The surface covered on the theta subunit of DNA polymerase III is mostly helical, with aliphatic and aromatic side chains lying among charged ones. Loops near both ends of the target chain also contribute. The binder is a 122-residue nanobody. None of its versions has been made or tested, and every structure and binding effect here is computed.

Target sequence: MGYNLAELPYEEMEKVNVDLAASGVAFRERYNMPVIPDEIEQQQPAHLRTYFRERVSYYREMSRQFSTLPYDPNSK

Starting nanobody: QVQLQESGGGLVQPGGSLRLSCAASGFISIPMRESWVRQAPGEGREWVSSIYIIFGLIYYDDSVKGRFTIARDNVKNTLYLLMDSLKSDDTAVYYCTTLIFDVNTGEHETVWGQGTQVTVSS

Folding the sequences together gives this model.
Amino acid sequence: MGYNLAELPYEEMEKVNVDLAASGVAFRERYNMPVIPDEIEQQQPAHLRTYFRERVSYYREMSRQFSTLPYDPNSK
Amino acid sequence: QVQLQESGGGLVQPGGSLRLSCAASGFISIPMRESWVRQAPGEGREWVSSIYIIFGLIYYDDSVKGRFTIARDNVKNTLYLLMDSLKSDDTAVYYCTTLIFDVNTGEHETVWGQGTQVTVSS
Repeated sequence: MGYNLAELPYEEMEKVNVDLAASGVAFRERYNMPVIPDEIEQQQPAHLRTYFRERVSYYREMSRQFSTLPYDPNSK
Repeated sequence: QVQLQESGGGLVQPGGSLRLSCAASGFISIPMRESWVRQAPGEGREWVSSIYIIFGLIYYDDSVKGRFTIARDNVKNTLYLLMDSLKSDDTAVYYCTTLIFDVNTGEHETVWGQGTQVTVSS
């Protein structure tokens, strides 16, 4: 089941997976969780690393608007 | 932590319609992608449709395009599958499944519902 969509071309499926990885970076940052963005970038296909960096920036900005999500100091 | 419960399955004549519902409960997770997957007896799971909530993208398997519609009610936190022009080949257990970012673990994880039976009787 994972990240694959049956109706998408392979290249579009790759971009969806890169987007999910980028959102993971930004959302971990938002909730003060450890993440090393350069390590995650290196796991992405080389031809999509510029796209990855653009999407990380997008999700960082989006996550700043998460005003309704609780920030529990007892959570890690 | 997120729990998914499907409903709305049943017995229907060919050409008929059904609306499946998937209610999500639990909290403190960011839904990334919500999907419908089906499994006919003795067969593997077959992806039906997905909505990528944070991208605003909707996709359908070719076998259901034009007949099925995925929709979401953000107030009720409920995913729907509107099925029209049903065929015997649509007979299956239908599961909703959700990819979340779990704010407690910092990981993406997949949650599955229990399934609801759809039977299209010839």

Numbering runs sequentially along each chain, without an antibody scheme. The nanobody uses all three binding loops, or CDRs. In CDR1, Ile30 and Met32 meet target Phe27. In CDR2, Tyr52 and Phe55 meet target Val16 and Asp19. CDR3 reaches target Leu20, Phe27, Arg28 and Tyr31. Every swap is made in the nanobody, and each mutant is built on and compared with the baseline, the best design so far.

With serine in place of Phe55 and lysine in place of Gly106, predicted affinity stands below the baseline's. Phe55 rests against target Asp19, while the backbone of Gly106, in CDR3, hydrogen-bonds to target Arg28. Serine removes a broad packing surface, and lysine may bring a positive charge near the arginine. The mutant cannot be placed reliably on the target, so both explanations are inferences. Neither swap is kept.

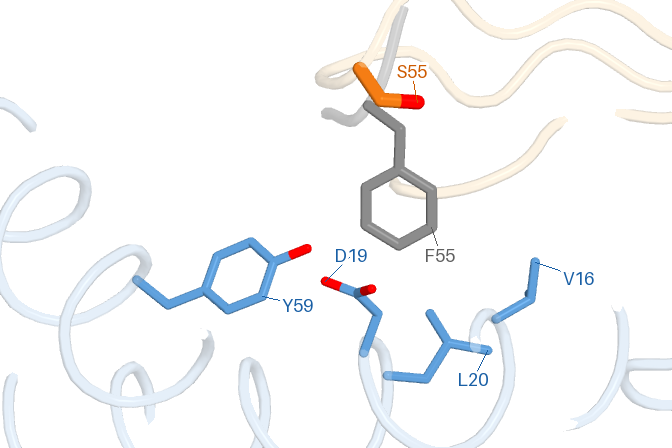
Serine (new, orange) in place of Phe55 (old, gray), overlaid on the earlier pose, with target Val16, Asp19, Leu20 and Tyr59 in blue. Each close-up shows one of several predicted models, with close polar atoms joined by dashes; the discussion ignores those that don't recur across predictions.

Isoleucine in place of Asn104 and valine in place of His108, both in CDR3, have the predicted consequence of weakened binding. Asn104 only grazes target Met33, and His108 brushes target Leu20, Ser23 and Gly24. Such light contacts explain little, and the new ones are uncertain. Two side chains that branch next to the backbone may distort the loop. The baseline stays.

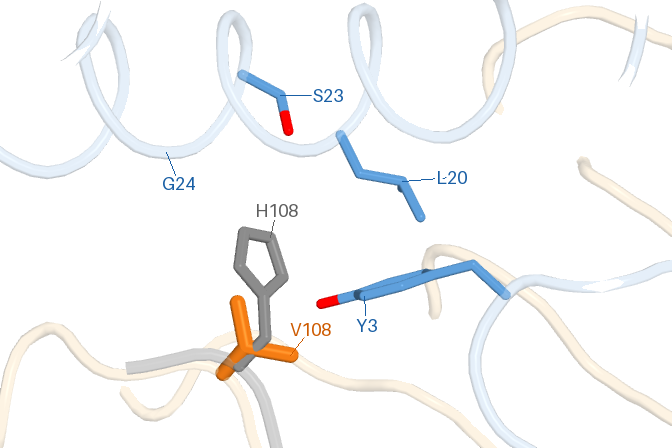
Valine in place of His108, overlaid on the earlier pose near target Tyr3, Leu20, Ser23 and Gly24.

The mutant with leucine in place of Asn104 shows improved binding in the prediction. The faint touch on target Met33 gives way to no lasting contact, so direct packing does not explain the gain. Elsewhere, binder Tyr59 acquires a hydrogen bond to target Glu12, which suggests a small adjustment in how the nanobody sits. Leu104 joins the baseline.

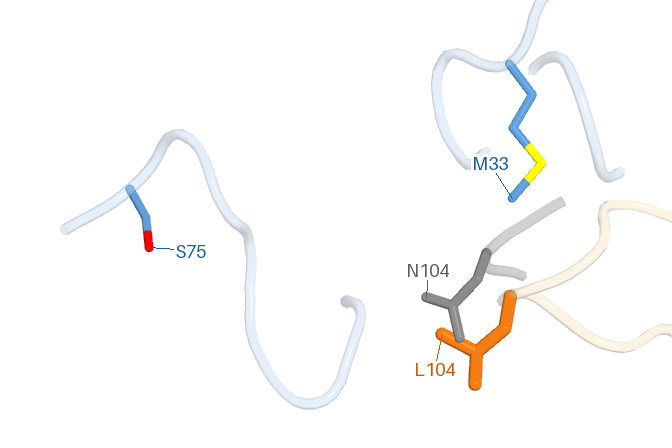
Leucine in place of Asn104, with target Met33 and Ser75.

With tryptophan in place of Gly106 and leucine in place of His108, computed affinity falls far below the baseline's. In this baseline, His108 lies against target Leu20 and Ser23 and hydrogen-bonds to the serine. A leucine side chain cannot form that bond, and tryptophan may crowd the backbone's approach to target Arg28. No dependable structure distinguishes these possibilities, and both swaps are dropped.

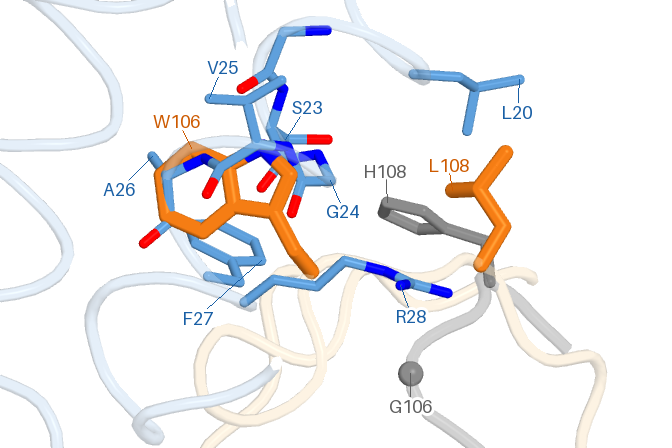
Tryptophan in place of Gly106 and leucine in place of His108, overlaid on the earlier pose near target Leu20, Ser23 and Arg28.

Arginine in place of Phe101 and tyrosine in place of Gly106 are expected to weaken binding greatly. The ring of Phe101, in CDR3, lies against target Phe27 and Arg28. Arginine would trade that aromatic packing for a like charge beside Arg28, while tyrosine adds bulk where glycine bonds to the same residue. The mutant's position is unresolved, and the baseline holds.

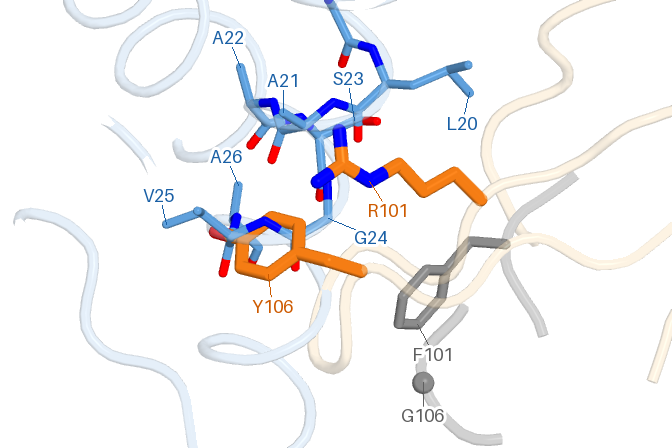
Arginine in place of Phe101 and tyrosine in place of Gly106, overlaid on the earlier pose beside target Asp19 through Ala26.

The mutant with methionine in place of Ser29 and isoleucine in place of Ser50 shows sharply reduced predicted binding. Ser29, in CDR1, touches target Phe27 and Phe66, whereas Ser50, in CDR2, has no regular partner on the target. Larger side chains might crowd the interface or the nanobody's own loops, but no trustworthy complex emerges to show this. Both serines stay.

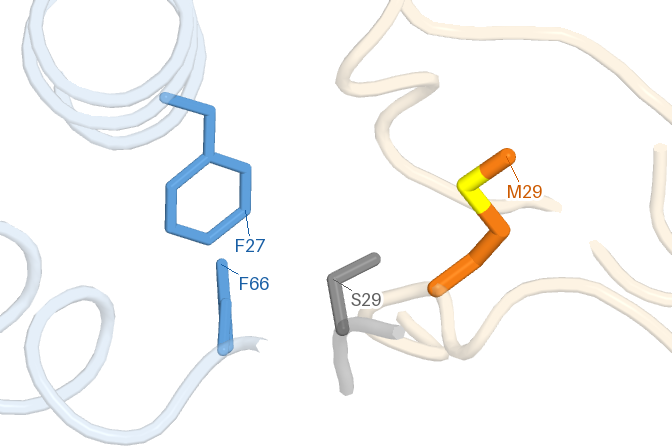
Methionine in place of Ser29, overlaid on the earlier pose near target Phe27 and Phe66.

With leucine in place of Ile28 and histidine in place of Gly106, modelled affinity stands far below the baseline's. Ile28, in CDR1, has no persistent target contact in this baseline, and leucine is a mild change. Suspicion therefore falls on losing the glycine next to target Arg28, although the swaps are not separated and the new contacts are unknown. Neither is retained.

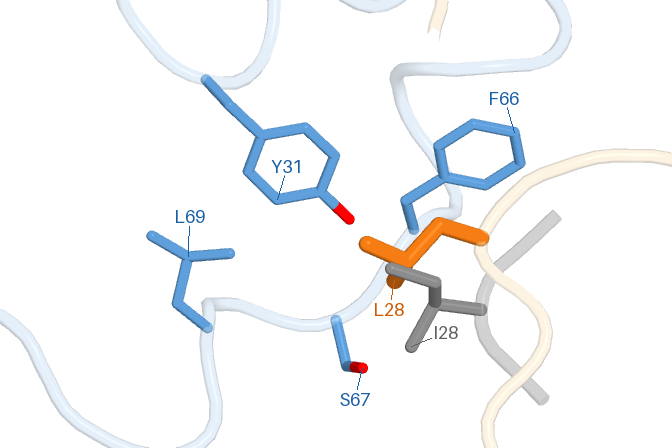
Leucine in place of Ile28, overlaid on the earlier pose near target Tyr31, Phe66, Ser67 and Leu69.

For isoleucine in place of Arg33, the computed consequence is much weaker binding. This CDR1 arginine leans on target Leu5, and with isoleucine the nanobody has no well-defined placement. Arginine has a long hydrocarbon stem beneath its charged tip, and a shorter, branched residue probably cannot reach the target's N-terminal loop in the same way. Arg33 stays.

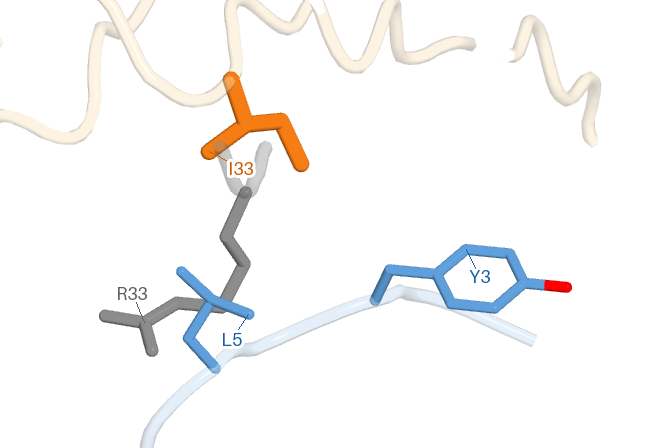
Isoleucine in place of Arg33, with target Tyr3 and Leu5.

The mutant with leucine in place of Phe55 shows improved predicted binding. Phenylalanine contacts target Val16 and Asp19, and leucine keeps the Asp19 contact. Its neighbor, binder Ile54, gains packing against target Tyr58. A smaller hydrophobic side chain may let CDR2 settle more comfortably against the helices. Leu55 is carried forward alongside Leu104.

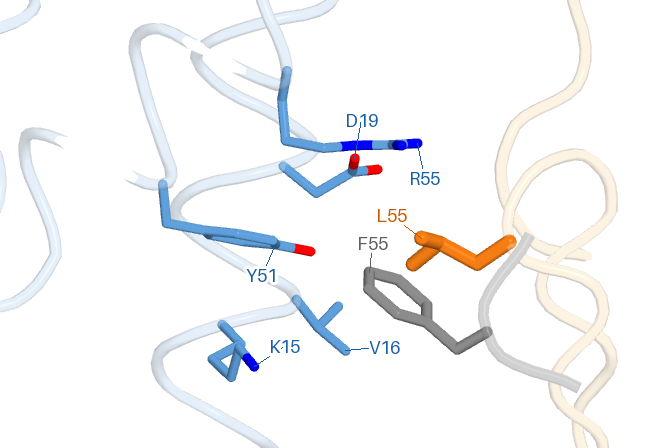
Leucine in place of Phe55, with target Val16, Asp19, Tyr51 and Arg55.

With proline in place of Ser29 and phenylalanine in place of Ile54, expected affinity drops far below the baseline's. Ser29 now makes no consistent target contact, but Ile54 nestles against target Tyr58, Tyr59 and Met62. A rigid ring may not fit there, and proline could bend CDR1 by restricting its backbone. The mutant's geometry is too uncertain to decide, and both swaps are discarded.

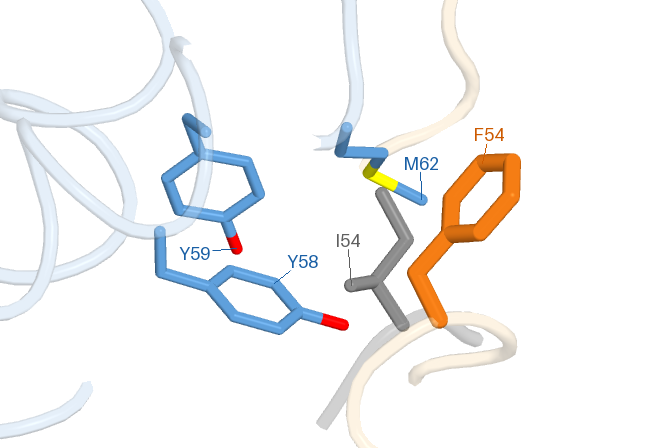
Phenylalanine in place of Ile54, overlaid on the earlier pose near target Tyr58, Tyr59 and Met62.

Aspartate in place of Leu99 and leucine in place of Val103 result in greatly weakened modelled binding. In the baseline, these CDR3 positions cover target Leu20 and Tyr31, respectively. Burying a carboxylate against leucine is costly because it gives up water without gaining a polar partner. That makes aspartate the likelier cause, though the swaps come together and yield no reliable complex. The baseline is unchanged.

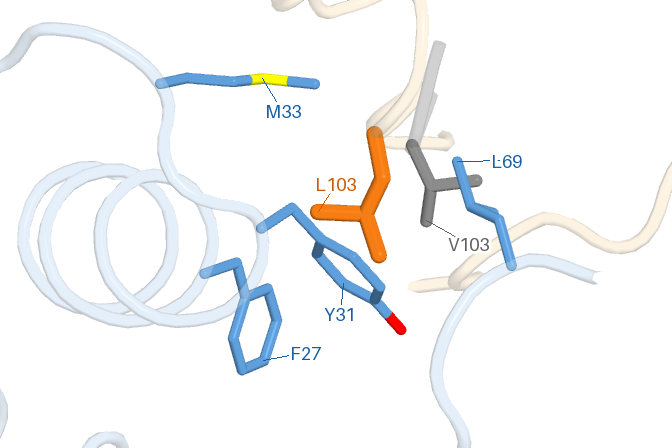
Leucine in place of Val103, overlaid on the earlier pose near target Phe27, Tyr31, Met33 and Leu69.

The mutant with arginine in place of both Tyr52 and Gly106 shows much reduced computed binding. Tyr52 covers target Val16, a nonpolar partner poorly suited to a charge. Arginine at 106 could both disturb the backbone bond to target Arg28 and repel that residue. The new contacts cannot be assigned, and neither arginine is kept.

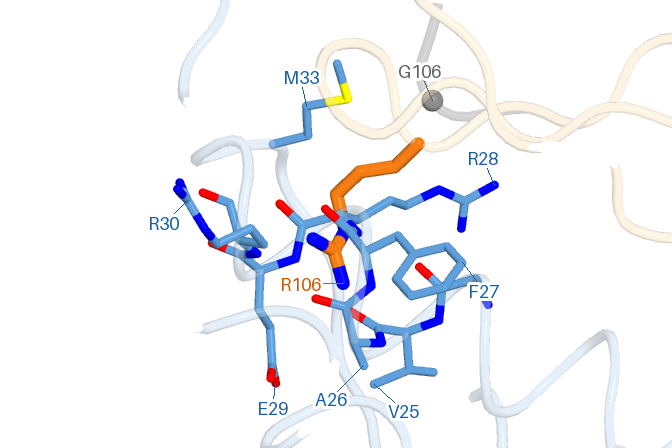
Arginine in place of Gly106, overlaid on the earlier pose near target Gly24 through Arg30 and Met33.

With glycine in place of Ile28 and asparagine in place of Asp102, predicted affinity rises above the baseline's. Ile28 has no stable target contact, and glycine only skims target Pro70. Position 102, in CDR3, holds no lasting contact before or after. The contacts leave the gain unexplained, although added loop freedom or the loss of a negative charge could contribute. Both swaps enter the baseline.

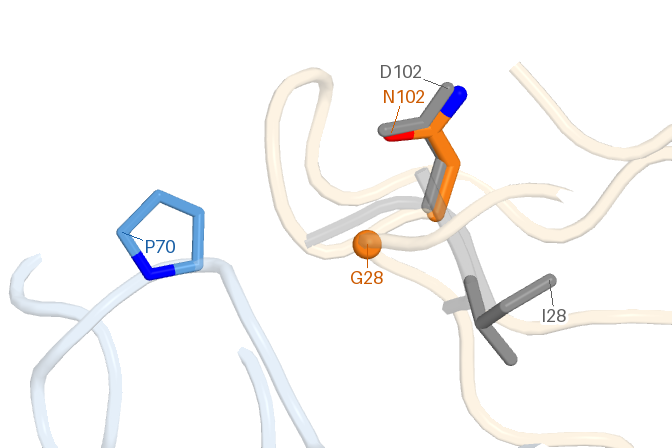
Glycine in place of Ile28 and asparagine in place of Asp102, with target Pro70.

Valine in place of Leu55 and phenylalanine in place of the binder's Tyr59 are predicted to weaken binding severely. Leucine's packing on target Asp19 dwindles to light touches on target Asp19, Arg55 and Tyr59. Phe59, in CDR2, keeps the tyrosine's contacts with target Leu8 and Glu12 and adds target Leu5. The nanobody also shifts, and its framework Trp47 leaves target Glu7. Looser packing at 55 is a plausible cause, but the missing hydroxyl could matter too. The pair is dropped.

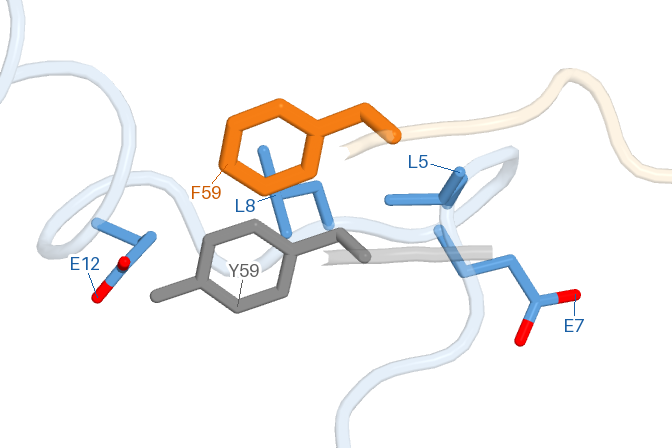
Phenylalanine in place of binder Tyr59, with target Leu5, Glu7, Leu8 and Glu12.

The mutant with alanine in place of Ser29 shows essentially unchanged predicted binding. Neither residue engages the target consistently, so the serine hydroxyl appears dispensable here. The baseline keeps Ser29.

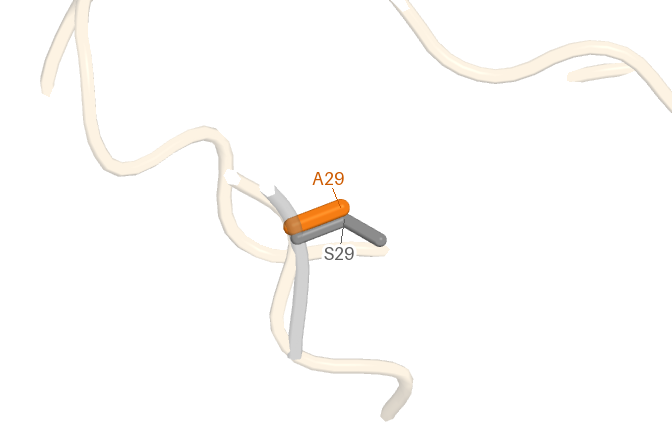
Alanine in place of Ser29, with no target residue near enough to draw.

With valine in place of Leu55 alone, computed affinity stands far below the baseline's. Valine only grazes target Asp19 and Arg55. Binder Arg33 gains a hydrogen bond to the backbone of target Tyr3, and binder Trp47 trades target Glu7 for Ala6, but these changes evidently do not compensate. Valine is one carbon shorter than leucine and branches earlier, so it probably lacks the reach. This swap could by itself account for the loss seen when it accompanies Phe59. Leu55 stays.

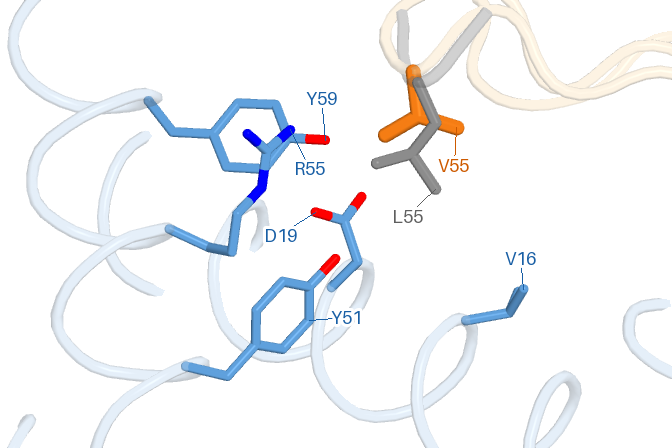
Valine in place of Leu55, with target Val16, Asp19, Tyr51, Arg55 and Tyr59.

Glycine in place of Ile54 and asparagine in place of Leu104 have the predicted consequence of strengthened binding. Position 54 gives up packing on target Tyr58, Tyr59 and Met62 for a backbone hydrogen bond to target Arg55. Leu104, which by now rests on target Pro70, reverts to a residue that just brushes target Met33 and Pro70. Binder Met32 and Arg33 gain contacts with target Ser23 and Leu5, respectively, and binder Trp47 moves from target Glu7 to Ala6. Glycine may permit a closer approach, but neither swap can be credited alone. Both are kept.

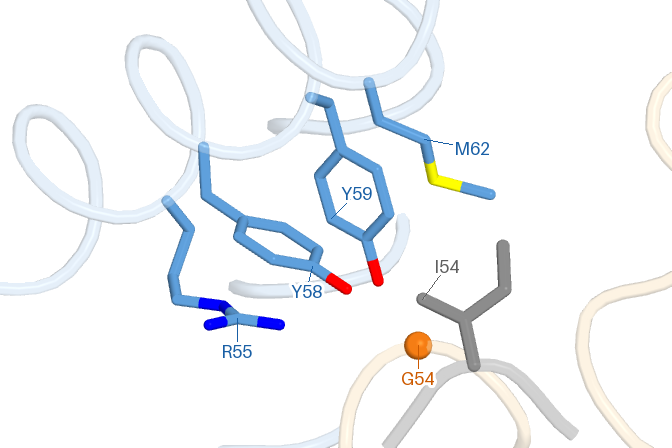
Glycine in place of Ile54, with target Arg55, Tyr58, Tyr59 and Met62.

This mutant is the best overall, with a confidently modelled interface and predicted binding far better than at the start. It carries glycine in place of Ile28 and of Ile54, leucine in place of Phe55, and asparagine in place of Asp102.

Final nanobody: QVQLQESGGGLVQPGGSLRLSCAASGFGSIPMRESWVRQAPGEGREWVSSIYIGLGLIYYDDSVKGRFTIARDNVKNTLYLLMDSLKSDDTAVYYCTTLIFNVNTGEHETVWGQGTQVTVSS

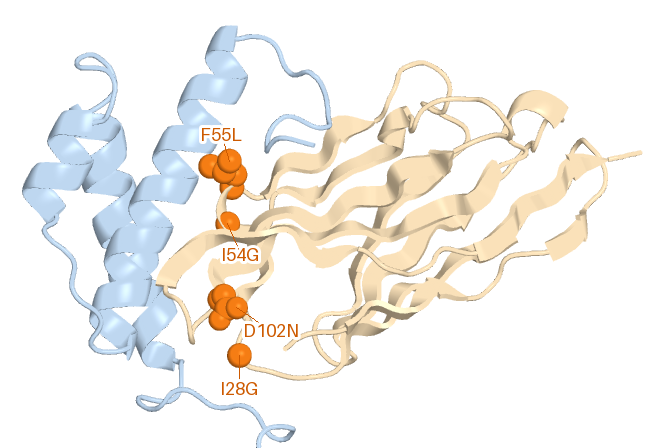
The final complex, with the target pale blue, the binder pale orange and side chains that differ from the start as orange spheres.

The predictions favor a binder that covers the target's helices with hydrophobic side chains. Binder Ile30, Met32 and Phe101 gather around target Phe27, while binder Tyr52, Leu99 and Val103 cover target Val16, Leu20 and Tyr31, respectively. At binder position 55, leucine is preferred to phenylalanine and strongly preferred to valine. The target's N-terminal loop is met by the binder's aromatic Trp47 and Tyr59 and its long Arg33, where isoleucine fares badly. Polar contacts complete the fit: the binder's Gly54 backbone bonds to target Arg55, its His108 to target Tyr3 and Ser23, and its Gly106 backbone to target Arg28, which also forms a salt bridge with binder Glu107.

The predictions argue against bulk at 106, charge at 52, 99 or 101, an aromatic ring at 54, and aliphatic residues at 108. Those cautions all come from paired swaps, so they are less certain than the preferences at 33 and 55, which single swaps support.